Walking through a designed minibinder against a bacterial DNA-repair methyltransferase

The target was a methylated-DNA–protein-cysteine S-methyltransferase from Alphaproteobacteria, possibly one domain of it. Enzymes of this family repair alkylated DNA by moving the alkyl group onto one of their own cysteines.

Target sequence: MYNYNEITFKTSLGNIQLASKNKEIVSIQFTTKNLKQSNLALLNKAKKQIEEYILGQRKLFDIKINPEGTEFQKTVWKKLYTIPYGKTVSYLKLANSLNTSPRAIGNACGKNPLLIVIPCHRVLSIKKELTGFSALGGIITKKKLLKIENIKI

The site joined helix residues (Q49, E52, K78, K79, Y81, T82) to loops running from G56 to I63 and from I83 to K87. It offered greasy surface at L60, F61, Y81 and P84, positive charge at R58, K78 and K79, and negative charge at E52 and D62.

The binder was a 69-residue minibinder that met this site mainly through helices 1 and 3.

Starting binder sequence: QNLTDDELFEIFRVAAGRYYDKKDEASLEEAKRIHREVLKTASPELKENISYRIEGAEKHWEEYKKRNQ

Predicted complex (target, then binder):
């Protein structure tokens, strides 16, 4: 489909790939893939906002997103989307609010297609354990994101 | 018909995100105006959330001004 586009750019956290469909961001992932440029304004806007976030200069994104998944996954991701910069929520608290289990929350977090923008890194165990982060670099990447936001663990 | 919390959050997010794009007093004041409008019908949970975010934007503006003096 000619409406799918992507950009891959270098950051202090590693390479990030963004993808768009139909003028919405559908994927944000850490990657080892080669850098790739794009002329698409939407992707360059998203790239700039993510770069600003990493530098501690942005606390809220203004980009259109469309995460694809099951209805349950989208319900979880919508709840995550509202967790503010600098705040965390436990898996247990989210599970209770959605009338589900912490394991189901963790599974949905692991399937998050829009890292950083849908802030699954802001979800911690009650004991503040850093588990279940599926991004490249795993727990180390999660720690770096929390440090950008000045969240002490 | 009243807007849902999701719709209200989206309106606020766009305005507050624009402040982070522009980094000027006018965009911050517009985000604060939108915040006050959204507060009229927002649930207590949304009110707390967006008020916390406006405080964050105000702090960012004060730090940004100091950095660029």

Everything here, structures and outcomes alike, was computed: the verdicts are a model's predictions of binding, and nothing was measured. Each candidate carried its swaps on the running best, and replaced it only if predicted to bind better; otherwise its swaps were dropped.

Candidate 1 combined A16F and D21Y, both on helix 1. A16 only grazed the target's L60, while D21 formed a salt bridge with target R58 and a hydrogen bond to Q49, despite lying near the acidic E52 and D62. The predicted effect of the pair on binding was strongly detrimental. The model gave no reliable placement, so there were no new contacts to read. Losing the charge that paired with R58 probably hurt, though A16F may have contributed.

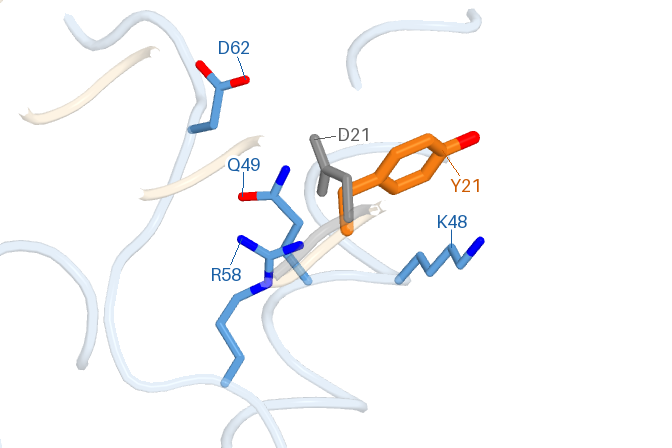
Binder swap D21Y laid onto the earlier design's pose, old side chain gray, new one orange, and target K48, Q49, R58 and D62 blue. Each close-up shows one of several predicted models, with close polar atoms joined by dashes; only those that persist from model to model count as bonds in the text.

Candidate 2 paired R13V on helix 1 with Y52D on helix 3. R13 lay against target L60 and Y81 and hydrogen-bonded to Y81 and to the backbone of F61. Y52 rested on P84 and K87 and bonded to the backbone of Y85. Judged against the running best, the pair was predicted to confer greatly diminished binding. The interface could not be modelled with confidence. Valine cannot make arginine's hydrogen bonds, which may be part of the reason.

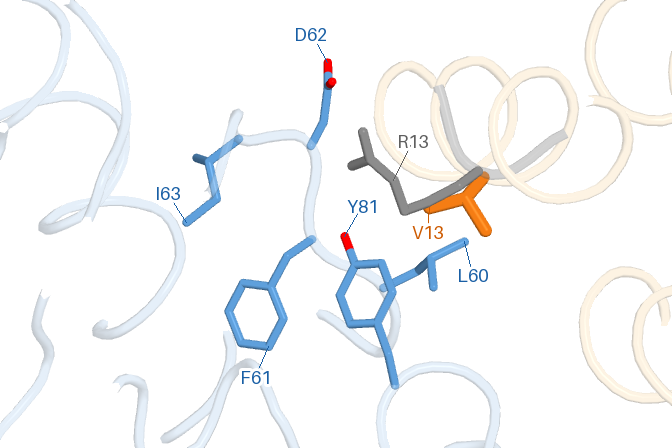
Binder swap R13V laid onto the earlier design's pose, with target L60, F61, D62, I63 and Y81.

Candidate 3 carried Y20E, on helix 1, and K23L, in the loop after it. Y20 covered target R58, K59 and L60; K23 made a salt bridge with E52. Bearing these substitutions, the binder was predicted to bind the target far less strongly. Again no trustworthy pose emerged. The likely costs were an aromatic surface at 20 and a positive charge at 23, but the two were not separated.

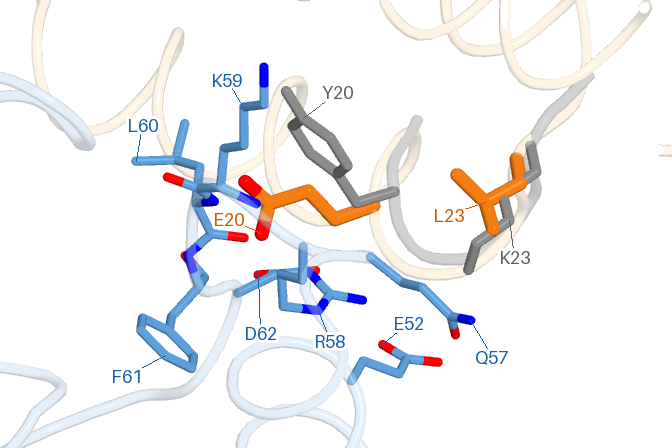
Binder swaps Y20E and K23L laid onto the earlier design's pose, with target residues E52 and Q57 to D62.

Candidate 4 brought F12Y and Y20L together on helix 1. F12 made only slight contact with target L60, whereas Y20 covered R58, K59 and L60. The predicted change in binding was a large decrease. The model left the binder's position uncertain. Leucine is greasy but lacks tyrosine's ring and hydroxyl, so greasiness alone may not have been enough at position 20.

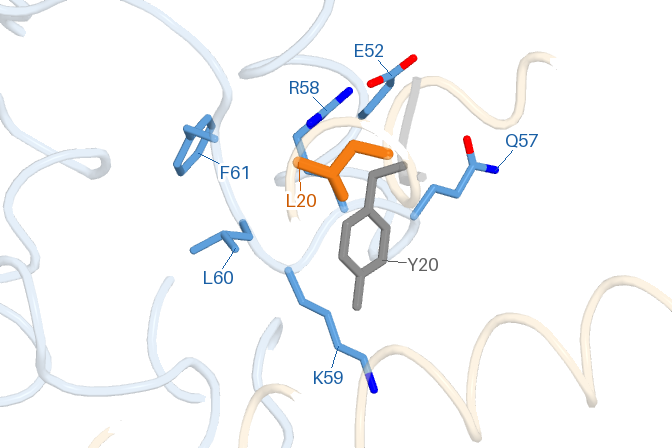
Binder swap Y20L laid onto the earlier design's pose, with target E52 and Q57 to F61.

Candidate 5 made three swaps: F9M and V14K on helix 1, and Y52L on helix 3. F9 packed against target Y81 and T82, V14 brushed D62, and Y52 held P84, K87 and the backbone of Y85. What the trio did, basically, was boost predicted binding, and it became the running best. M9 now only skimmed L60, K14 stayed near D62, and L52 kept K87 alone. These contacts looked thinner, so they don't explain the gain; a lysine near acidic D62 is one plausible help.

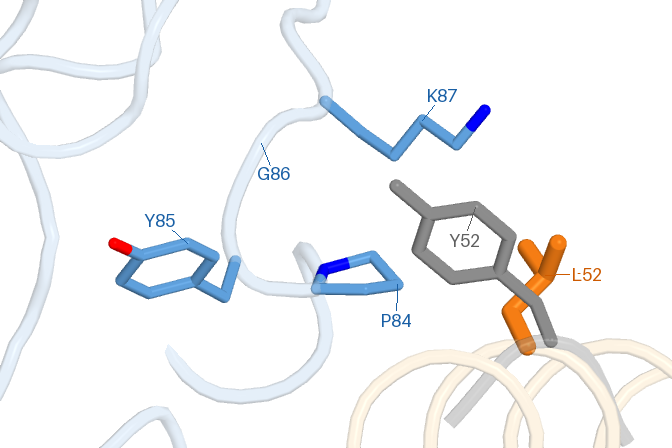
Binder swap Y52L, with target P84, Y85, G86 and K87.

Candidate 6 joined M9F, restoring the starting residue, to R53H on helix 3. M9 barely reached target L60; R53 packed on L60 and P84 and hydrogen-bonded to the backbone of T82. The candidate's hold on the target was predicted to be firmer, and both swaps were carried forward. F9 regained Y81 and T82, H53 kept all of arginine's listed contacts, and R13 gained a salt bridge with D62. The recovered aromatic packing probably helped, though the swaps were not tested apart.

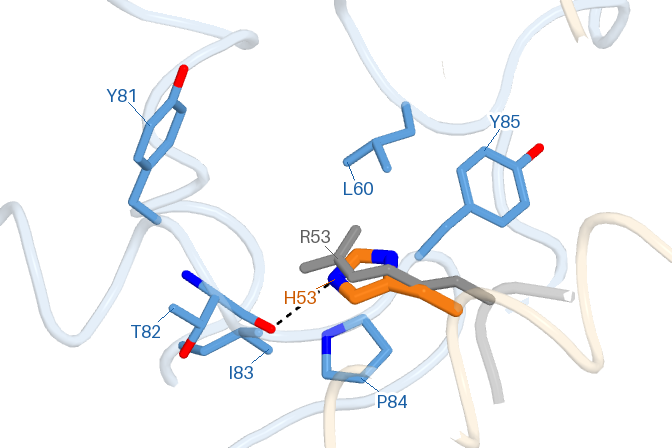
Binder swap R53H, with target L60 and Y81 to Y85.

Candidate 7 placed two histidines on helix 3, L52H and N68H. L52 packed on target P84 and K87, while N68 had no steady contact. The predicted effect on binding was neutral, so the running best stood. H52 rested on the same two residues and H68 still touched nothing steadily, which fits the even result.

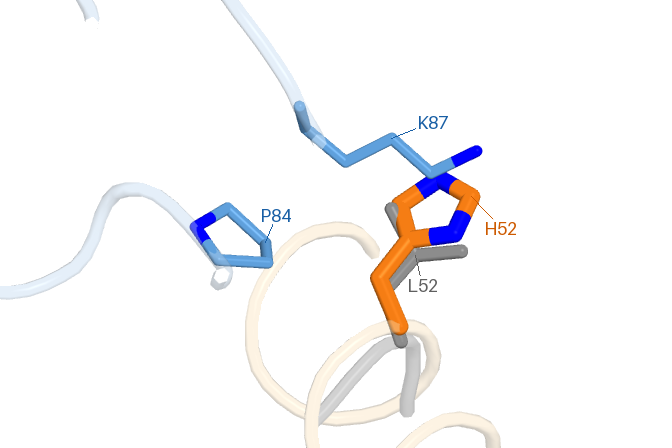
Binder swap L52H, with target P84 and K87.

Candidate 8 changed two polar helix 1 residues, R13Y and D21S. R13 packed on target L60 and Y81, bonded to Y81 and the F61 backbone, and paired with D62; D21 had its salt bridge with R58. Judged against the running best, the pair was predicted to confer essentially no change in binding, and was not adopted. Y13 kept the F61 backbone bond and packed on L60, F61 and Y81, while S21 hydrogen-bonded to R58 and D62. These replacement contacts may have offset the lost charges.

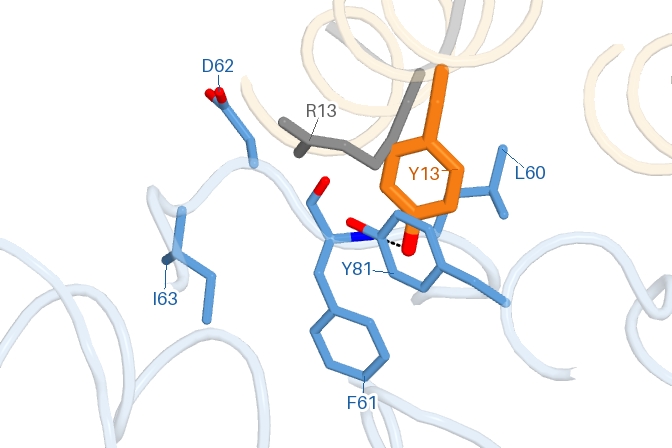
Binder swap R13Y, with target L60, F61, D62, I63 and Y81.

Candidate 9 put valine at two helix 1 positions, F9V and R13V. F9 packed on target Y81 and T82; R13 combined packing, hydrogen bonds and the D62 salt bridge. Bearing both substitutions, the binder was predicted to bind far less strongly. V9 still touched Y81 and T82, but V13 merely grazed its surroundings. The loss of arginine's polar contacts is the likelier cause, though the smaller side chain at 9 may have added to it.

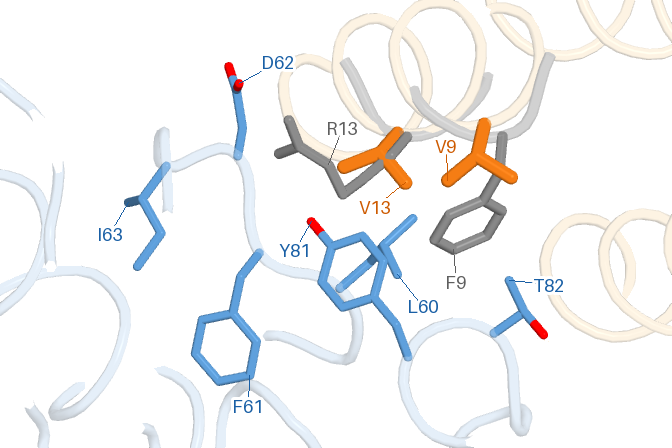
Binder swaps R13V and F9V, with target L60 to I63, Y81 and T82.

Candidate 10 combined D21Y on helix 1 with H60N on helix 3. D21 paired with target R58, and H60 packed on Q57 and hydrogen-bonded to its backbone. The predicted change in binding was again a large decrease. Y21 only brushed R58, and N60 had light contact with G56, Q57 and K59. Both positions lost their specific polar contacts, so the blame stays shared.

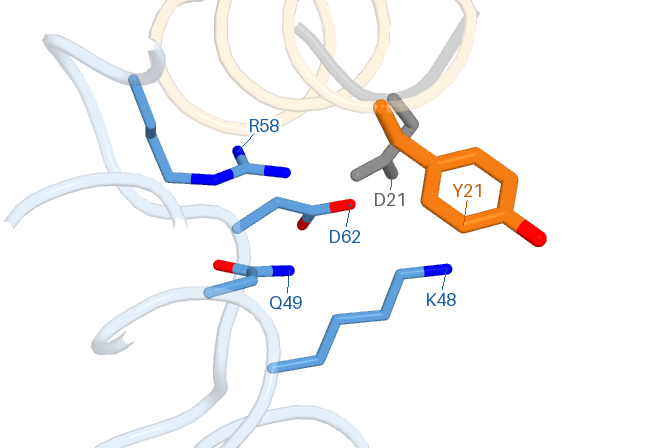
Binder swap D21Y, with target K48, Q49, R58 and D62.

Candidate 11 carried R13F on helix 1 and G56D on helix 3. R13 had its full set of contacts with target L60, F61, D62 and Y81, while the binder's G56 lightly touched K59. What the pair did, basically, was sharply reduce predicted binding. No dependable pose was available. Phenylalanine has a ring but no group to hydrogen-bond to the F61 backbone, a plausible handicap.

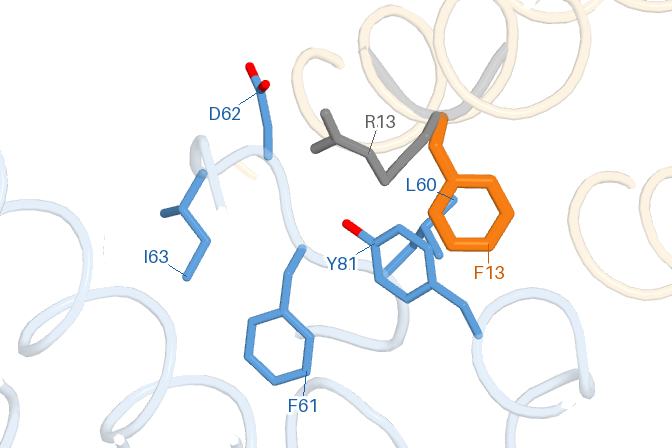
Binder swap R13F laid onto the earlier design's pose, with target L60, F61, D62, I63 and Y81.

Candidate 12 replaced two lysines with greasy residues, K14L on helix 1 and K23M in the loop. K14 sat at the edge of target D62, and K23 lightly touched E52 and Q57. The candidate's hold on the target was predicted to be looser. L14 still grazed D62, M23 lost steady contact, and R13 lost its salt bridge with D62. Removing positive charge near acidic residues probably weakened the match.

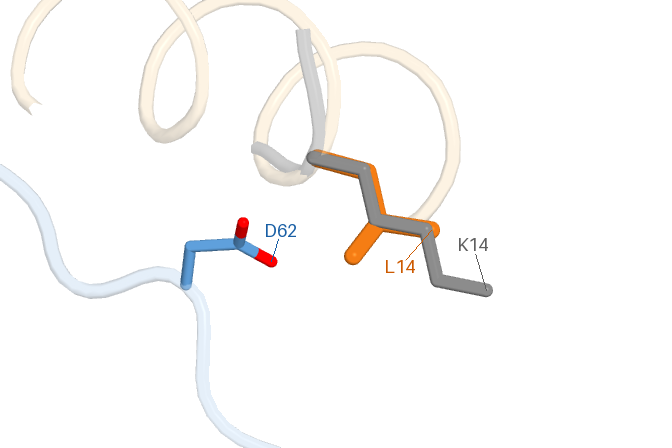
Binder swap K14L, with target D62.

Candidate 13 joined K14H and G17A on helix 1. K14 only brushed target D62, and G17 made a backbone-to-backbone hydrogen bond with R58. The predicted effect on binding was favorable, and the candidate became the running best. H14 hydrogen-bonded to D62, while A17 kept the R58 bond and added packing on F61 and D62. Both swaps gained contact, so the credit is shared.

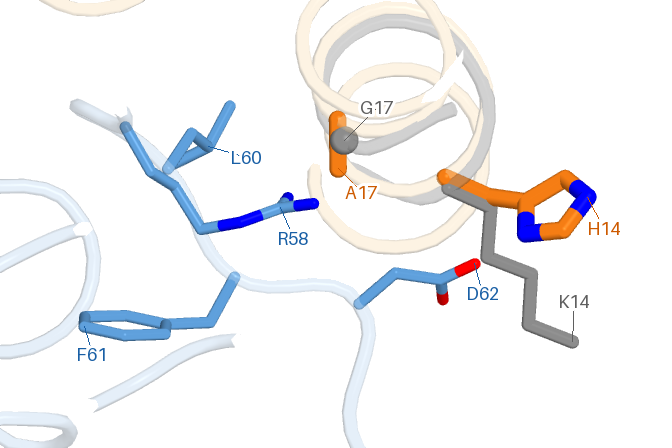
Binder swaps G17A and K14H, with target R58, L60, F61 and D62.

Candidate 14 combined A17L on helix 1 with N49D on helix 3. A17 lay close to target F61 and D62, and N49 hydrogen-bonded to T82 and its backbone while packing on T82 and P84. Judged against the running best, the pair was predicted to confer greatly diminished binding. The model could not place it securely. Leucine may have been too bulky for so close a spot, but N49D could equally be responsible.

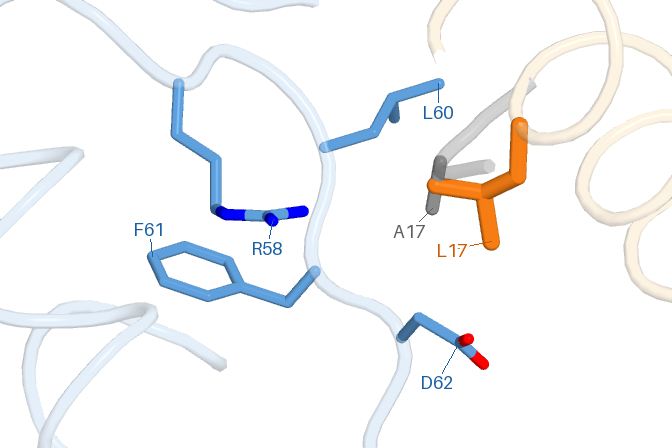
Binder swap A17L, with target R58, L60, F61 and D62.

Candidate 15 carried R13E on helix 1 and K32M on helix 2. R13 was salt-bridged to target D62 and bonded to Y81 and the F61 backbone; K32 had no steady contact. Bearing these substitutions, the binder was predicted to bind far less strongly. Its pose was too uncertain to interpret. Glutamate would put a negative charge near D62, the probable problem.

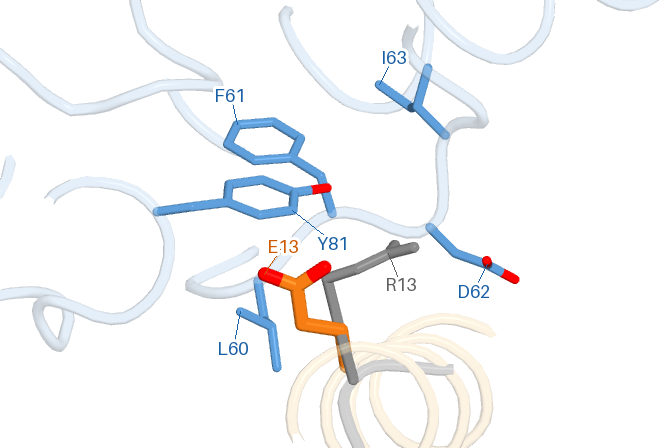
Binder swap R13E laid onto the earlier design's pose, with target L60, F61, D62, I63 and Y81.

Candidate 16 made three swaps: R13I and D21Q on helix 1, and H60E on helix 3. R13 held target L60, F61, D62 and Y81, D21 paired with R58, and H60 bonded to the Q57 backbone. The predicted change in binding was a large decrease. No new contacts could be trusted. Isoleucine cannot replace arginine's polar contacts, but the three effects cannot be disentangled.

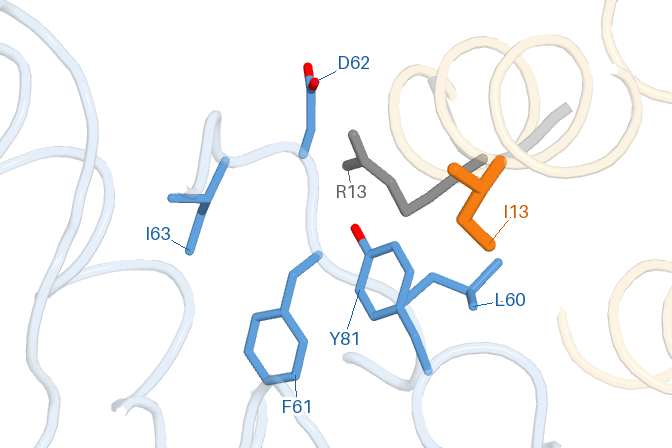
Binder swap R13I, with target L60, F61, D62, I63 and Y81.

Candidate 17 paired D21E on helix 1 with H53N on helix 3. D21 was salt-bridged to target R58; H53 packed on P84 and hydrogen-bonded to the T82 backbone. What the pair did, basically, was reduce predicted binding. E21 kept R58 and added a salt bridge with K48, but N53 touched only L60. The lost contacts at 53 are the more likely cause.

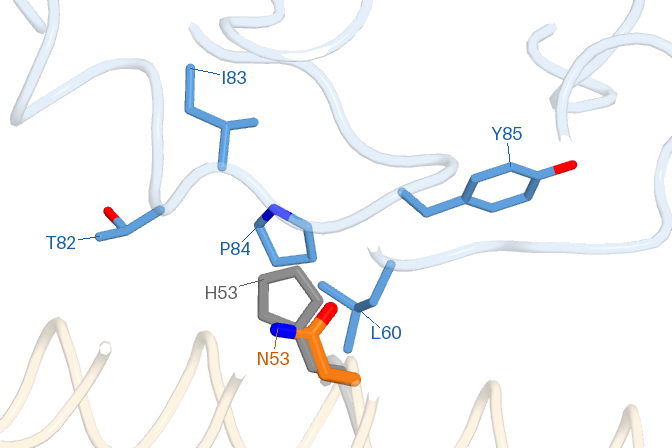
Binder swap H53N, with target L60 and T82 to Y85.

Candidate 18 combined R13L on helix 1 with E45R on helix 3. R13 made its packing and polar contacts around target L60, F61, D62 and Y81, and E45 formed a salt bridge with K79. The candidate's hold on the target was predicted to be far looser. L13 still packed on L60 and Y81 but lost every polar contact, and R45 faced K79 with like charge. Either change could plausibly hurt.

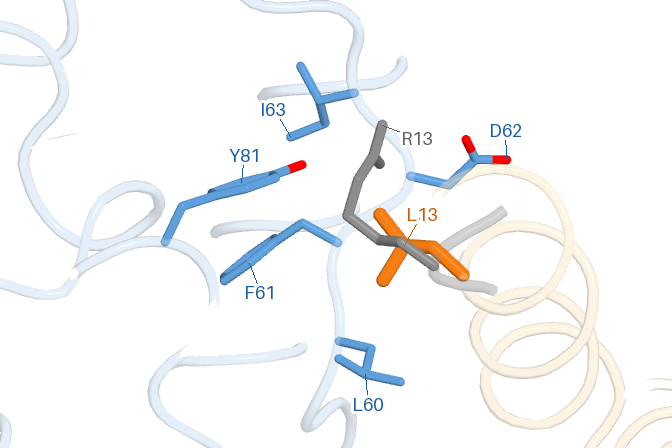
Binder swap R13L, with target L60, F61, D62, I63 and Y81.

Candidate 19 joined E10D and Y20M on helix 1. E10 had no steady contact, while Y20 covered target R58, K59 and L60. The predicted effect on binding was strongly detrimental. The modelled pose was not reliable. Methionine is greasy and flexible but not aromatic, which probably made it a poor stand-in for tyrosine.

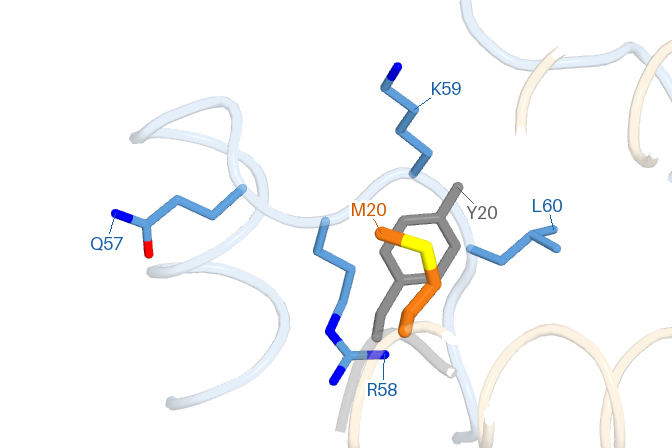
Binder swap Y20M, with target Q57, R58, K59 and L60.

The overall best was candidate 13, predicted to bind far better than the starting design. It differed from the start by V14H, G17A, Y52L and R53H.

Final binder sequence: QNLTDDELFEIFRHAAARYYDKKDEASLEEAKRIHREVLKTASPELKENISLHIEGAEKHWEEYKKRNQ

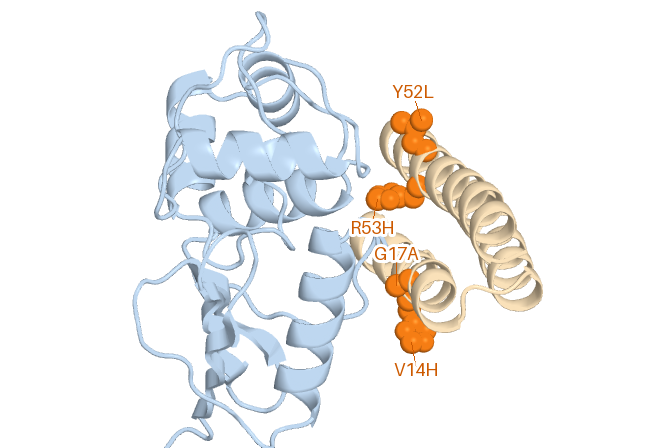
The whole final complex, target pale blue and binder pale orange, with side chains that differ from the start as orange spheres.

What this target wants from a binder

The predictions favored a helix 1 that mixed aromatic packing with well-placed charge. Position 13 suited arginine, which packed on target L60 and Y81 while bonding to Y81, D62 and the F61 backbone. Tyrosine held even alongside D21S, but valine, phenylalanine, isoleucine, leucine and glutamate all appeared in far weaker candidates. Position 20 favored tyrosine over R58, K59 and L60; glutamate, leucine and methionine all fared badly there, always with a partner swap. Position 9 favored phenylalanine against Y81 and T82, though methionine was tolerated within one improved trio.

Near D62, histidine at 14 and a small alanine at 17 were favored together, while bulk at 17 remained suspect. Aspartate at 21 answered R58, and serine was tolerated beside R13Y.

On helix 3, the predictions favored asparagine at 49 and histidine at 53 to reach T82, and histidine at 60 to reach the Q57 backbone. Position 52 accepted leucine or histidine against P84 and K87, and glutamate at 45 matched K79. The things to avoid were greasy residues that strip polar contacts from position 13, negative charge there beside D62, and positive charge facing K79. Since most swaps were tested in company, these lessons are strongest where several different partners gave the same result, as at positions 13 and 20.